A valine, exposed on a helix between an asparagine and an aspartate, gave this site on a DUF3806 domain-containing protein from Mycobacteriaceae a nonpolar knob in polar surroundings. The binder was a 126-residue nanobody, numbered here sequentially, like the target. All structures and effects on binding were computed from predictions of the interface, and none was measured.

Target sequence: MAPGPTGPAWTGRSLRLPAPPTAEHAVELAQRAVDAAFNVDGIELDYSPSSLERVDVILEGFREPGSDAVAETVFVFGCYIGEVLVRNAGYEWVDTPTELARNLGPLTVRRTATTTHASPIWKAFKRVDNGDTDSVAYFYQVFAGQS

Starting nanobody: QVQLQESGGGLVQAGGSLRLSCAASGRTFSIYVFGWYRQAPGKEREFVATITRVGRTNYADSVKGRFTISRDNAKNTVYLQMNSLKPEDTAVYYCAAFLGLIFFDGYRSPDNVDYWGQGTQVTVSS

The two are predicted to dock like this:
């Protein structure tokens, strides 16, 4: 399955999310992933960088149905990944600037010190659709690295 | 998509037991959360039990301790063991499947179910 302009979260398709997909509500959406992981899979997610290895395992389970079939679930795990960057690596949630939104989607994290933007939500979709090549734990290492 | 077919319903005396089965067909059995719901005549469909992908279970208070939900991923089958049956348990029992995870805490509402079976009748005589 190829990602494209009809991708789940930000290509014009409405998702049934428990909160608006905005910078203001991104933390609430991340918490829904935490609750779902615990209630459904018995997996504790504590917003630590090492917890992202567990997110890779969770997202692997959705490879067969594909990200379109579980888009809302993948979206909130993308918000969790972003919140790990926010809490541990000096990022902040932003509604993506218009000039970047086509490539990164409308909800991203920005590193305060360098204005680097990252799209943890898009990375979560790629993890499901492409597999280990798009590890979210590795994504964190790349975007949290460099001092 | 998944297709669900219940079996094992019937007539039983109060205090008796029944085991319901739900055969699921489809490529993605292992990713679904499954549940059982029931509907008595003239009433709304109500939650009975759920079982997650890893085997965690939840039960309605009215059946806790008497009913046990289980799943066999190798046979693509979900079970409901119903013990100590009461006339109040009389209903059509429906197998249900949830595809996504973020609505799992909404399992008490039948509106969040993605796929339903056709139902099997359970009648408990006094």
């Amino acid at each position: 399955m190829a990602p494209g302009p009809t991708g789940p979260a930000w290509t014009g398709r409405s998702l049934r999310l428990p909160a608006p997909p905005t910078a203001e509500h991104a933390v609430e959406l991340a918490q829904r992933a935490v609750d779902a992981a615990f209630n459904v899979d018995g997996i504790e997610l504590d917003y630590s960088p090492s917890s992202l290895e567990r997110v890779d395992v969770i997202l692997e389970g959705f490879r067969e149905p594909g990200s379109d079939a579980v888009a809302e679930t993948v979206f909130v795990f993308g918000c969790y990944i972003g919140e790990v960057l926010v809490r541990n690596a000096g990022y902040e949630w932003v509604d993506t600037p218009t000039e970047l939104a086509r490539n990164l989607g409308p909800l991203t994290v920005r590193r305060t010190a360098t204005t680097t933007h990252a799209s943890p939500i898009w990375k979560a979709f790629k993890r499901v659709d492409n597999g280990d090549t798009d590890s979210v734990a590795y994504f964190y290492q790349v975007f949290a690295g460099q001092s | 998509q998944v297709q669900l077919q219940e079996s094992g319903g019937g007539l039983v005396q109060a205090g008796g037991s029944l085991r319901l089965s739900c055969a699921a067909s489809g490529r993605t059995f292992s990713i679904y959360v499954f549940g059982w719901y029931r509907q008595a005549p003239g009433k709304e469909r109500e939650f009975v039990a759920t079982i997650t992908r890893v085997g965690r279970t939840n039960y309605a208070d009215s059946v806790k301790g008497r009913f046990t939900i289980s799943r066999d991923n190798a046979k693509n089958t979900v079970y409901l063991q119903m013990n100590s049956l009461k006339p109040e348990d009389t209903a059509v029992y429906y197998c249900a499947a949830f595809l996504g995870l973020i609505f799992f805490d909404g399992y008490r509402s039948p509106d969040n179910v993605d796929y339903w079976g056709q139902g099997t009748q359970v009648t408990v005589s006094s």

Initially the nanobody's Thr52 in CDR2 and Leu101 and Phe104 in CDR3 surrounded that valine, Val40. Its Arg27, Arg53 and Asp105 formed salt bridges with the target's Glu64, Asp41 and Arg32, respectively. Each round applied substitutions to the best design so far, called the parent.

In round 1, the binder with Arg53→Leu + Arg56→Phe in CDR2 was a weaker predicted hit than the parent. Arg53 had paired with target Asp41, and Arg56 had rested against target Gly42. The variant could not be placed reliably, but removing positive charge beside a carboxylate was a plausible cost.

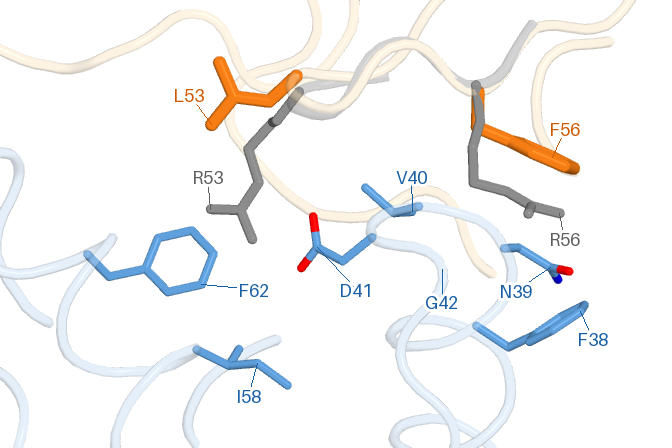
Arg53→Leu + Arg56→Phe overlaid on the parent's pose near target Asp41 and Gly42, with old side chains gray, new ones orange and target residues blue. Each close-up shows one of several predicted models, with close polar atoms joined by dashes; the description keeps to bonds found in a majority of the models.

Round 2 made Arg27→Gly + Ile31→Leu in CDR1, which the calculation placed level with the parent. Leucine touched target Pro65 as isoleucine had, while glycine gave up the salt bridge to target Glu64, suggesting that this bridge contributed little. The parent was retained.

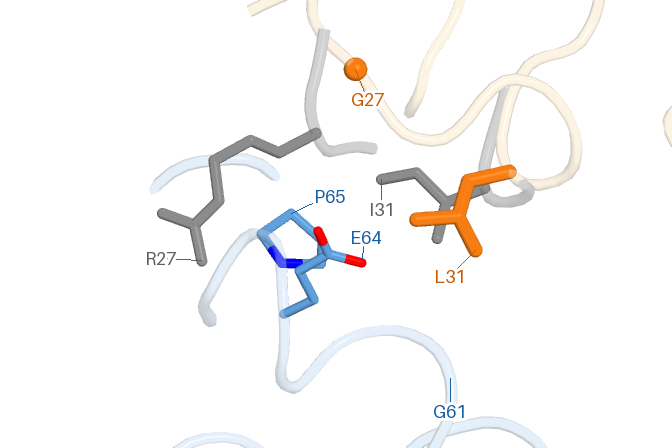
Arg27→Gly + Ile31→Leu beside target Gly61, Glu64 and Pro65.

In round 3, Leu99→Asn + Leu101→Arg within CDR3 was predicted to disfavor binding. Leu99 had covered target Val70, and Leu101 had nestled among target Val40, Phe62 and Thr73. No dependable pose emerged, perhaps because polar groups are costly to bury against such a greasy surface.

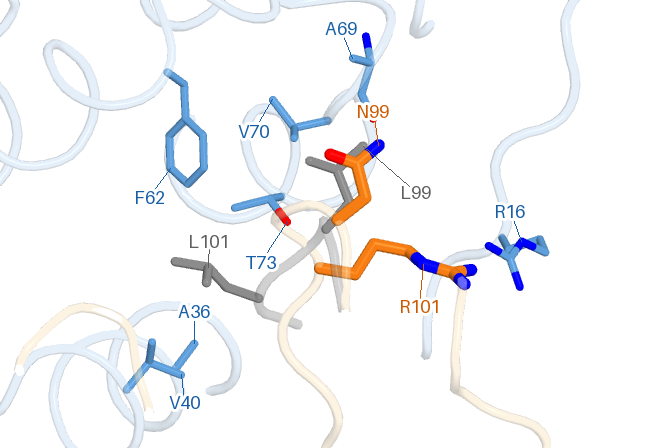
Leu99→Asn + Leu101→Arg superimposed on the parent's pose, with target Val40, Phe62 and Val70.

Upon Thr52→Asn in round 4, the modelled complex formed less readily. Threonine had both touched target Val40 and hydrogen-bonded to its backbone. Asparagine's placement was uncertain, but its longer, methyl-free side chain probably could not do both jobs.

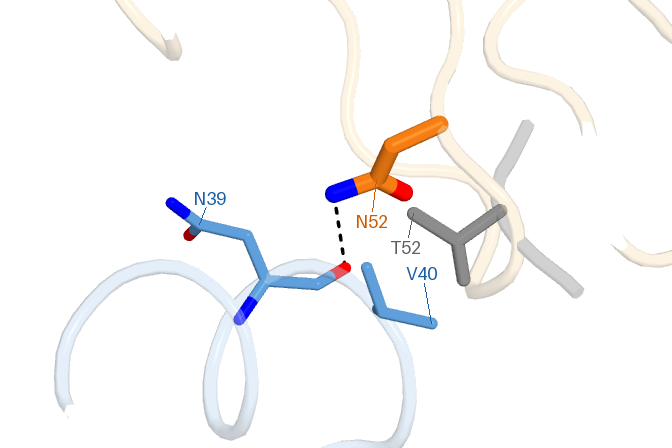
Thr52→Asn beside target Asn39 and Val40.

The round 5 binder, with Val54→Asn + Ile102→Phe, was expected to bind more weakly than the parent. Val54 had leaned on target Asp41, while Ile102 had fitted among target Pro18, Glu72, Thr73 and Val76. A phenyl ring may have crowded that niche, although neither substitution was isolated and the new contacts were unresolved.

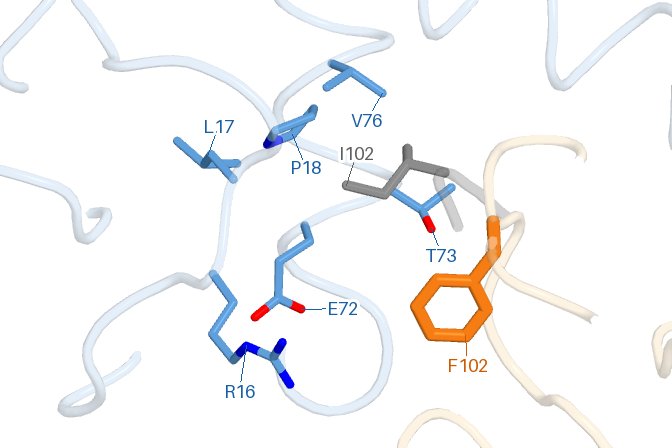
Ile102→Phe among target Pro18, Glu72, Thr73 and Val76.

In round 6, the prediction put Thr52→Ile + Arg53→His below the parent. Isoleucine lacked a hydroxyl to offer the backbone of target Val40, and histidine, mostly neutral, was a poor substitute in the salt bridge to target Asp41. With no trustworthy pose, either loss remained a possible cause.

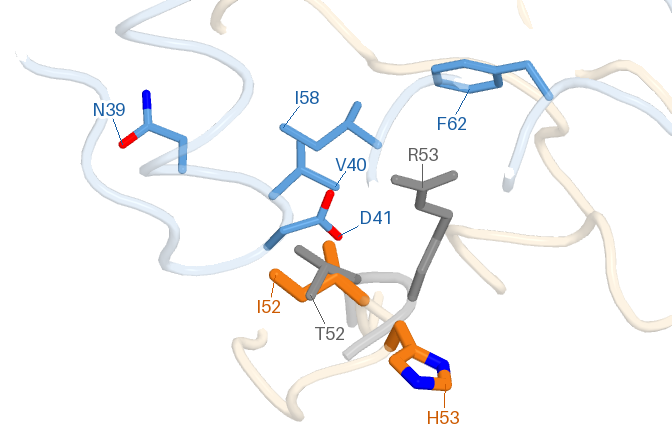
Thr52→Ile + Arg53→His near target Val40 and Asp41.

Thr52→Glu within CDR2, in round 7, disfavored binding in the model. The variant's orientation was unclear, but a long, charged side chain presumably suited the close approach to target Val40 less well than compact threonine.

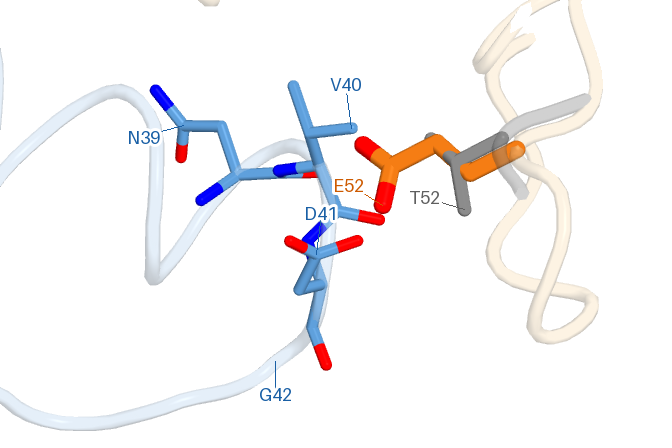
Thr52→Glu laid over the parent's pose beside target Asn39, Val40 and Asp41.

With Arg53→Leu + Leu101→Phe in round 8, the complex was predicted to form less readily. The charge facing target Asp41 was again removed, and the leucine against target Val40 and Phe62 became a ring. No credible arrangement was found, and the paired change left the ring's own effect unknown.

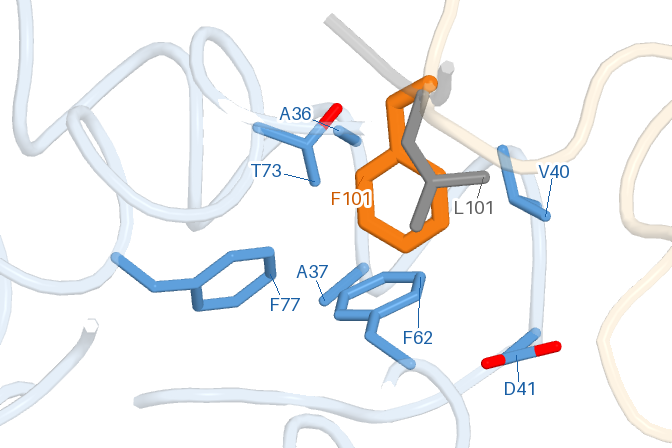
Leu101→Phe among target Val40, Phe62, Thr73 and Phe77.

In round 9, the binder with Gly100→Gln in CDR3 was a far stronger predicted hit than the parent. Glycine had only grazed target Thr73. Glutamine lay against target Val70 and hydrogen-bonded to the side chains and backbone of target Glu72 and Thr73, while binder Phe103 gained contact with that glutamate. Its methylenes and terminal amide apparently matched this partly nonpolar, partly polar stretch of helix. This variant became the parent.

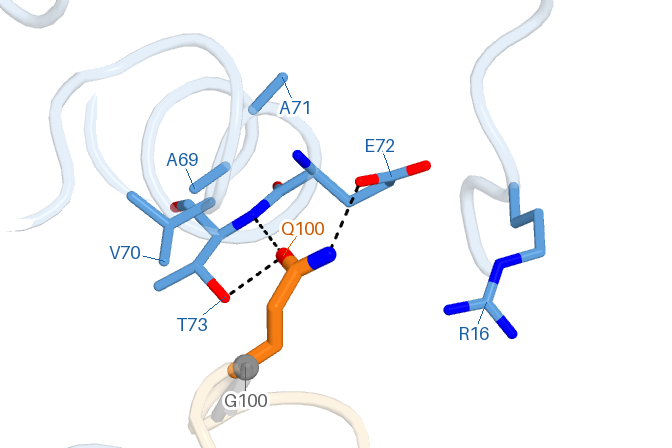
Gly100→Gln beside target Val70, Glu72 and Thr73.

Round 10 brought Thr28→Asp + Asp105→Thr, computed to fall below the parent. At binder position 28, a hydrogen bond to target Glu64 gave way to an encounter of like charges. Asp105, in this parent close to target Asp35 and hydrogen-bonded to target Asn39, became a threonine that merely touched the asparagine. Binder Ile102 also lost its backbone bond to target Arg32. These costs probably outweighed any relief of repulsion near target Asp35.

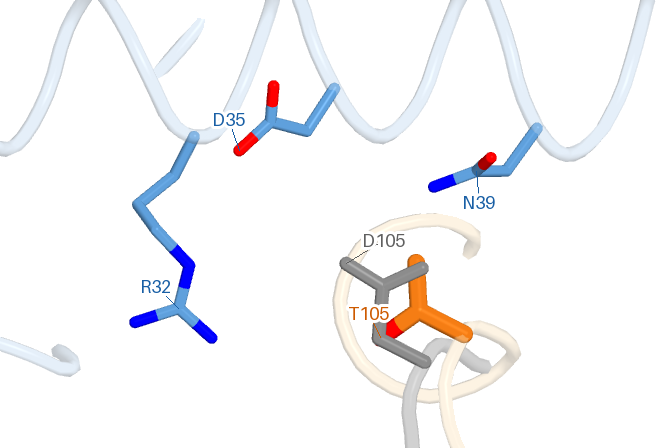
Asp105→Thr near target Arg32, Asp35 and Asn39.

In round 11, Arg56→Lys + Leu101→Trp within the binding loops was predicted to favor binding. Tryptophan preserved leucine's contacts with target Val40, Phe62 and Phe77 and the backbone bond to target Thr73, and reached further to target Ala36, Ala37, Asp41 and Ile58. Lysine gave up arginine's hydrogen bond to the backbone of target Phe38 and only brushed target Asn39. Fuller occupation of a largely hydrophobic pocket seemed the likelier cause, though it was not isolated. Both substitutions were carried forward.

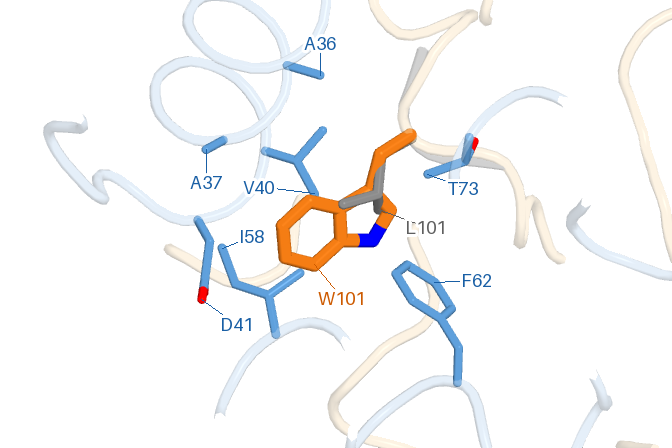
Leu101→Trp among target Ala36, Ala37, Val40, Ile58 and Phe62.

Upon Trp101→Leu + Phe104→Tyr in round 12, the modelled complex assembled less readily. Leucine no longer reached target Ala36, Ala37, Asp41 or Ile58, whereas tyrosine kept phenylalanine's contacts with target Arg32, Asp35, Ala36 and Asn39. This was consistent with a pocket preferring the larger residue, although the added hydroxyl might also have mattered.

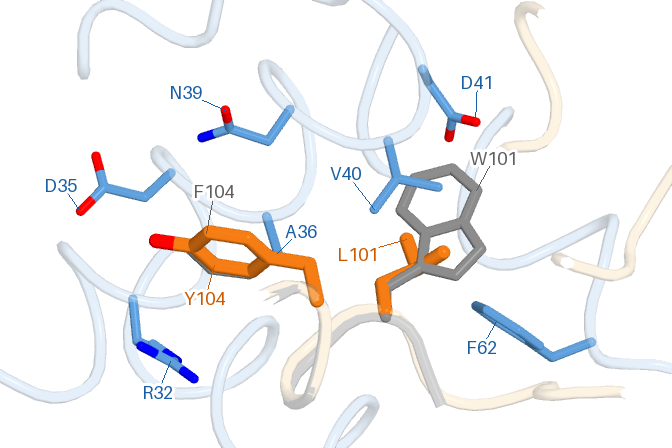
Trp101→Leu + Phe104→Tyr with target Arg32, Ala36, Val40 and Phe62.

In round 13, the binder with Arg53→Lys + Ile102→Val was a stronger predicted hit than the parent. Lysine retained the salt bridge to target Asp41 and the backbone bond to target Val40. Valine stayed in isoleucine's niche, no longer pressing on target Arg32 but keeping its backbone bond there. Binder Phe103 regained a contact with target Glu72 lost in round 11. Such small differences did not clearly explain the gain. Both substitutions passed into the parent.

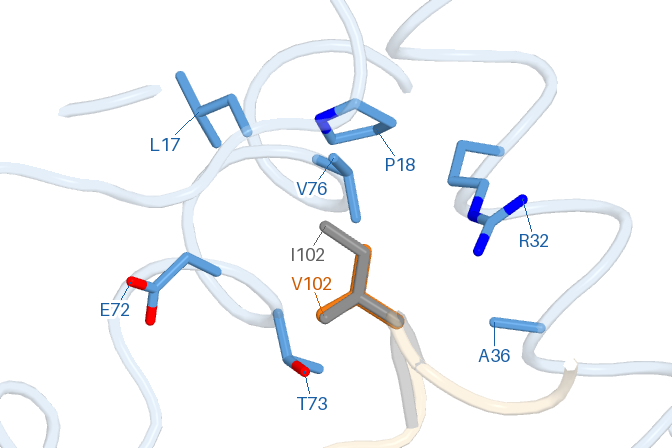
Ile102→Val among target Pro18, Arg32, Thr73 and Val76.

For Thr52→Ile alone, in round 14, the calculation placed the variant below the parent. Both side chains touched target Val40, but binder Val54 lost its packing and backbone bond to that residue, and binder Lys56 lost a hydrogen bond it had acquired with target Asn39. The extra bulk may have displaced the loop, despite new contacts in CDR3.

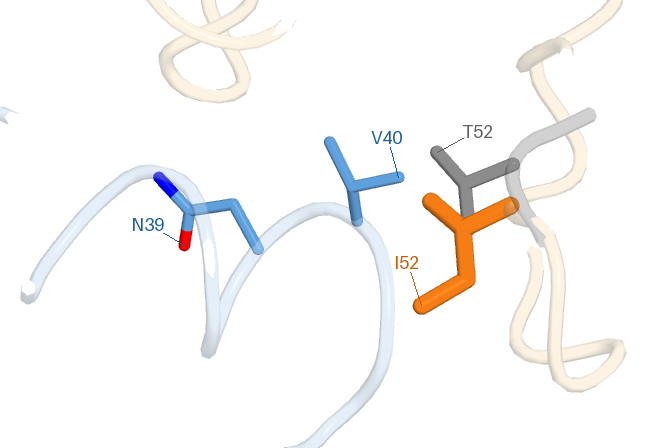
Thr52→Ile against target Asn39 and Val40.

In round 15, Phe104→Trp within CDR3 had a neutral predicted influence on binding. The larger ring left target Arg32 and Asp35, kept target Ala36 and Asn39, and reached target Val40, while CDR2 rearranged its bonds to that asparagine. The exchanges apparently balanced, and the parent stood.

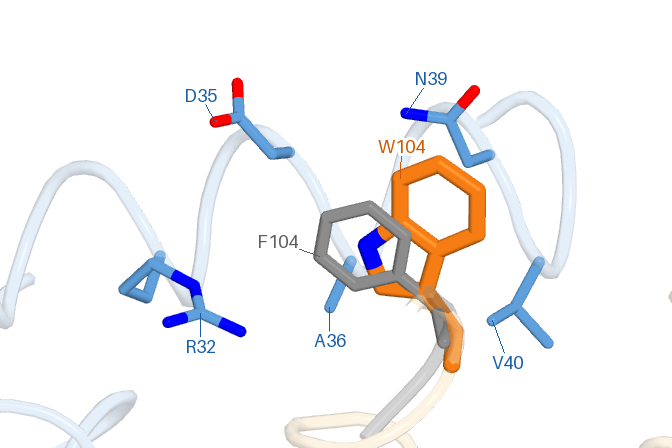
Phe104→Trp along target Arg32, Asp35, Ala36, Asn39 and Val40.

Upon Val102→Asp in round 16, the complex was predicted to form far less readily. Valine's packing against target Pro18, Glu72, Thr73 and Val76 vanished, along with its backbone hydrogen bonds, leaving aspartate in only glancing contact with target Ala36. A carboxylate was probably too costly to strip of water in a nonpolar niche bordered by glutamate.

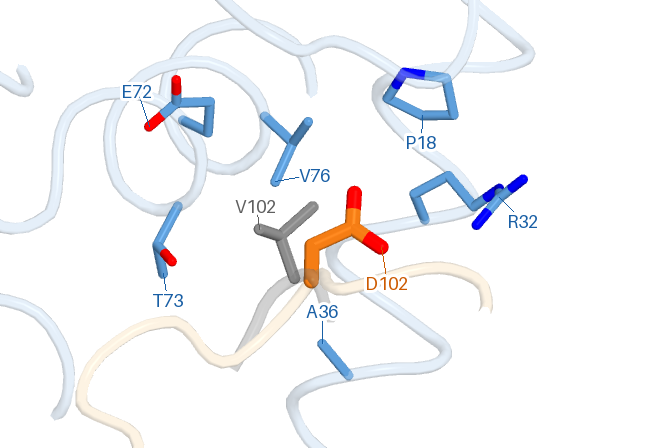
Val102→Asp with target Pro18, Ala36, Glu72 and Val76.

In round 17, the binder with Thr28→Ile + Gln100→Gly was a weaker predicted hit than the parent. Isoleucine still touched target Glu64, but glycine surrendered the contact with target Val70 and the hydrogen bonds to target Glu72 and Thr73. Given round 9, losing glutamine was the probable cause.

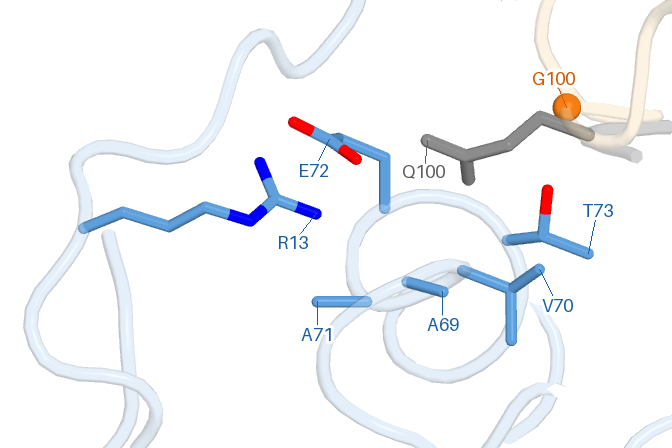
Gln100→Gly beside target Val70, Glu72 and Thr73.

The best design was therefore that of round 13, carrying Arg53→Lys + Arg56→Lys + Gly100→Gln + Leu101→Trp + Ile102→Val. Its interface was modelled with confidence, and its predicted binding was far better than that of the starting nanobody.

Final nanobody: QVQLQESGGGLVQAGGSLRLSCAASGRTFSIYVFGWYRQAPGKEREFVATITKVGKTNYADSVKGRFTISRDNAKNTVYLQMNSLKPEDTAVYYCAAFLQWVFFDGYRSPDNVDYWGQGTQVTVSS

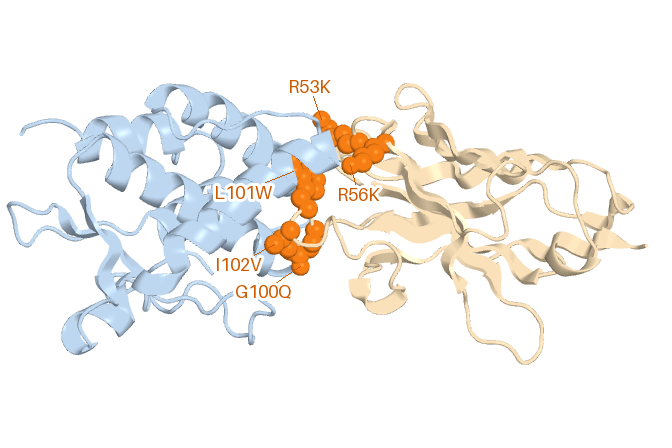
The whole final complex, with the target pale blue, the binder pale orange and side chains that differ from the start as orange spheres.

The predictions favored a binder that enclosed target Val40 between CDR2 and CDR3. In CDR3 they favored glutamine at 100 to hydrogen-bond with target Glu72 and Thr73, the only gain traced to a single substitution. The preferred designs also had tryptophan at 101 in the hydrophobic pocket and a small aliphatic residue at 102, while either phenylalanine or tryptophan served at 104. In CDR2 they favored compact threonine at 52 and, on evidence from paired substitutions, a positive charge at 53 facing target Asp41. The changes to avoid were a carboxylate at 102, larger residues at 52 and glycine at 100, and, less certainly, polar replacements at 99 and 101 or an acid at 28 beside target Glu64.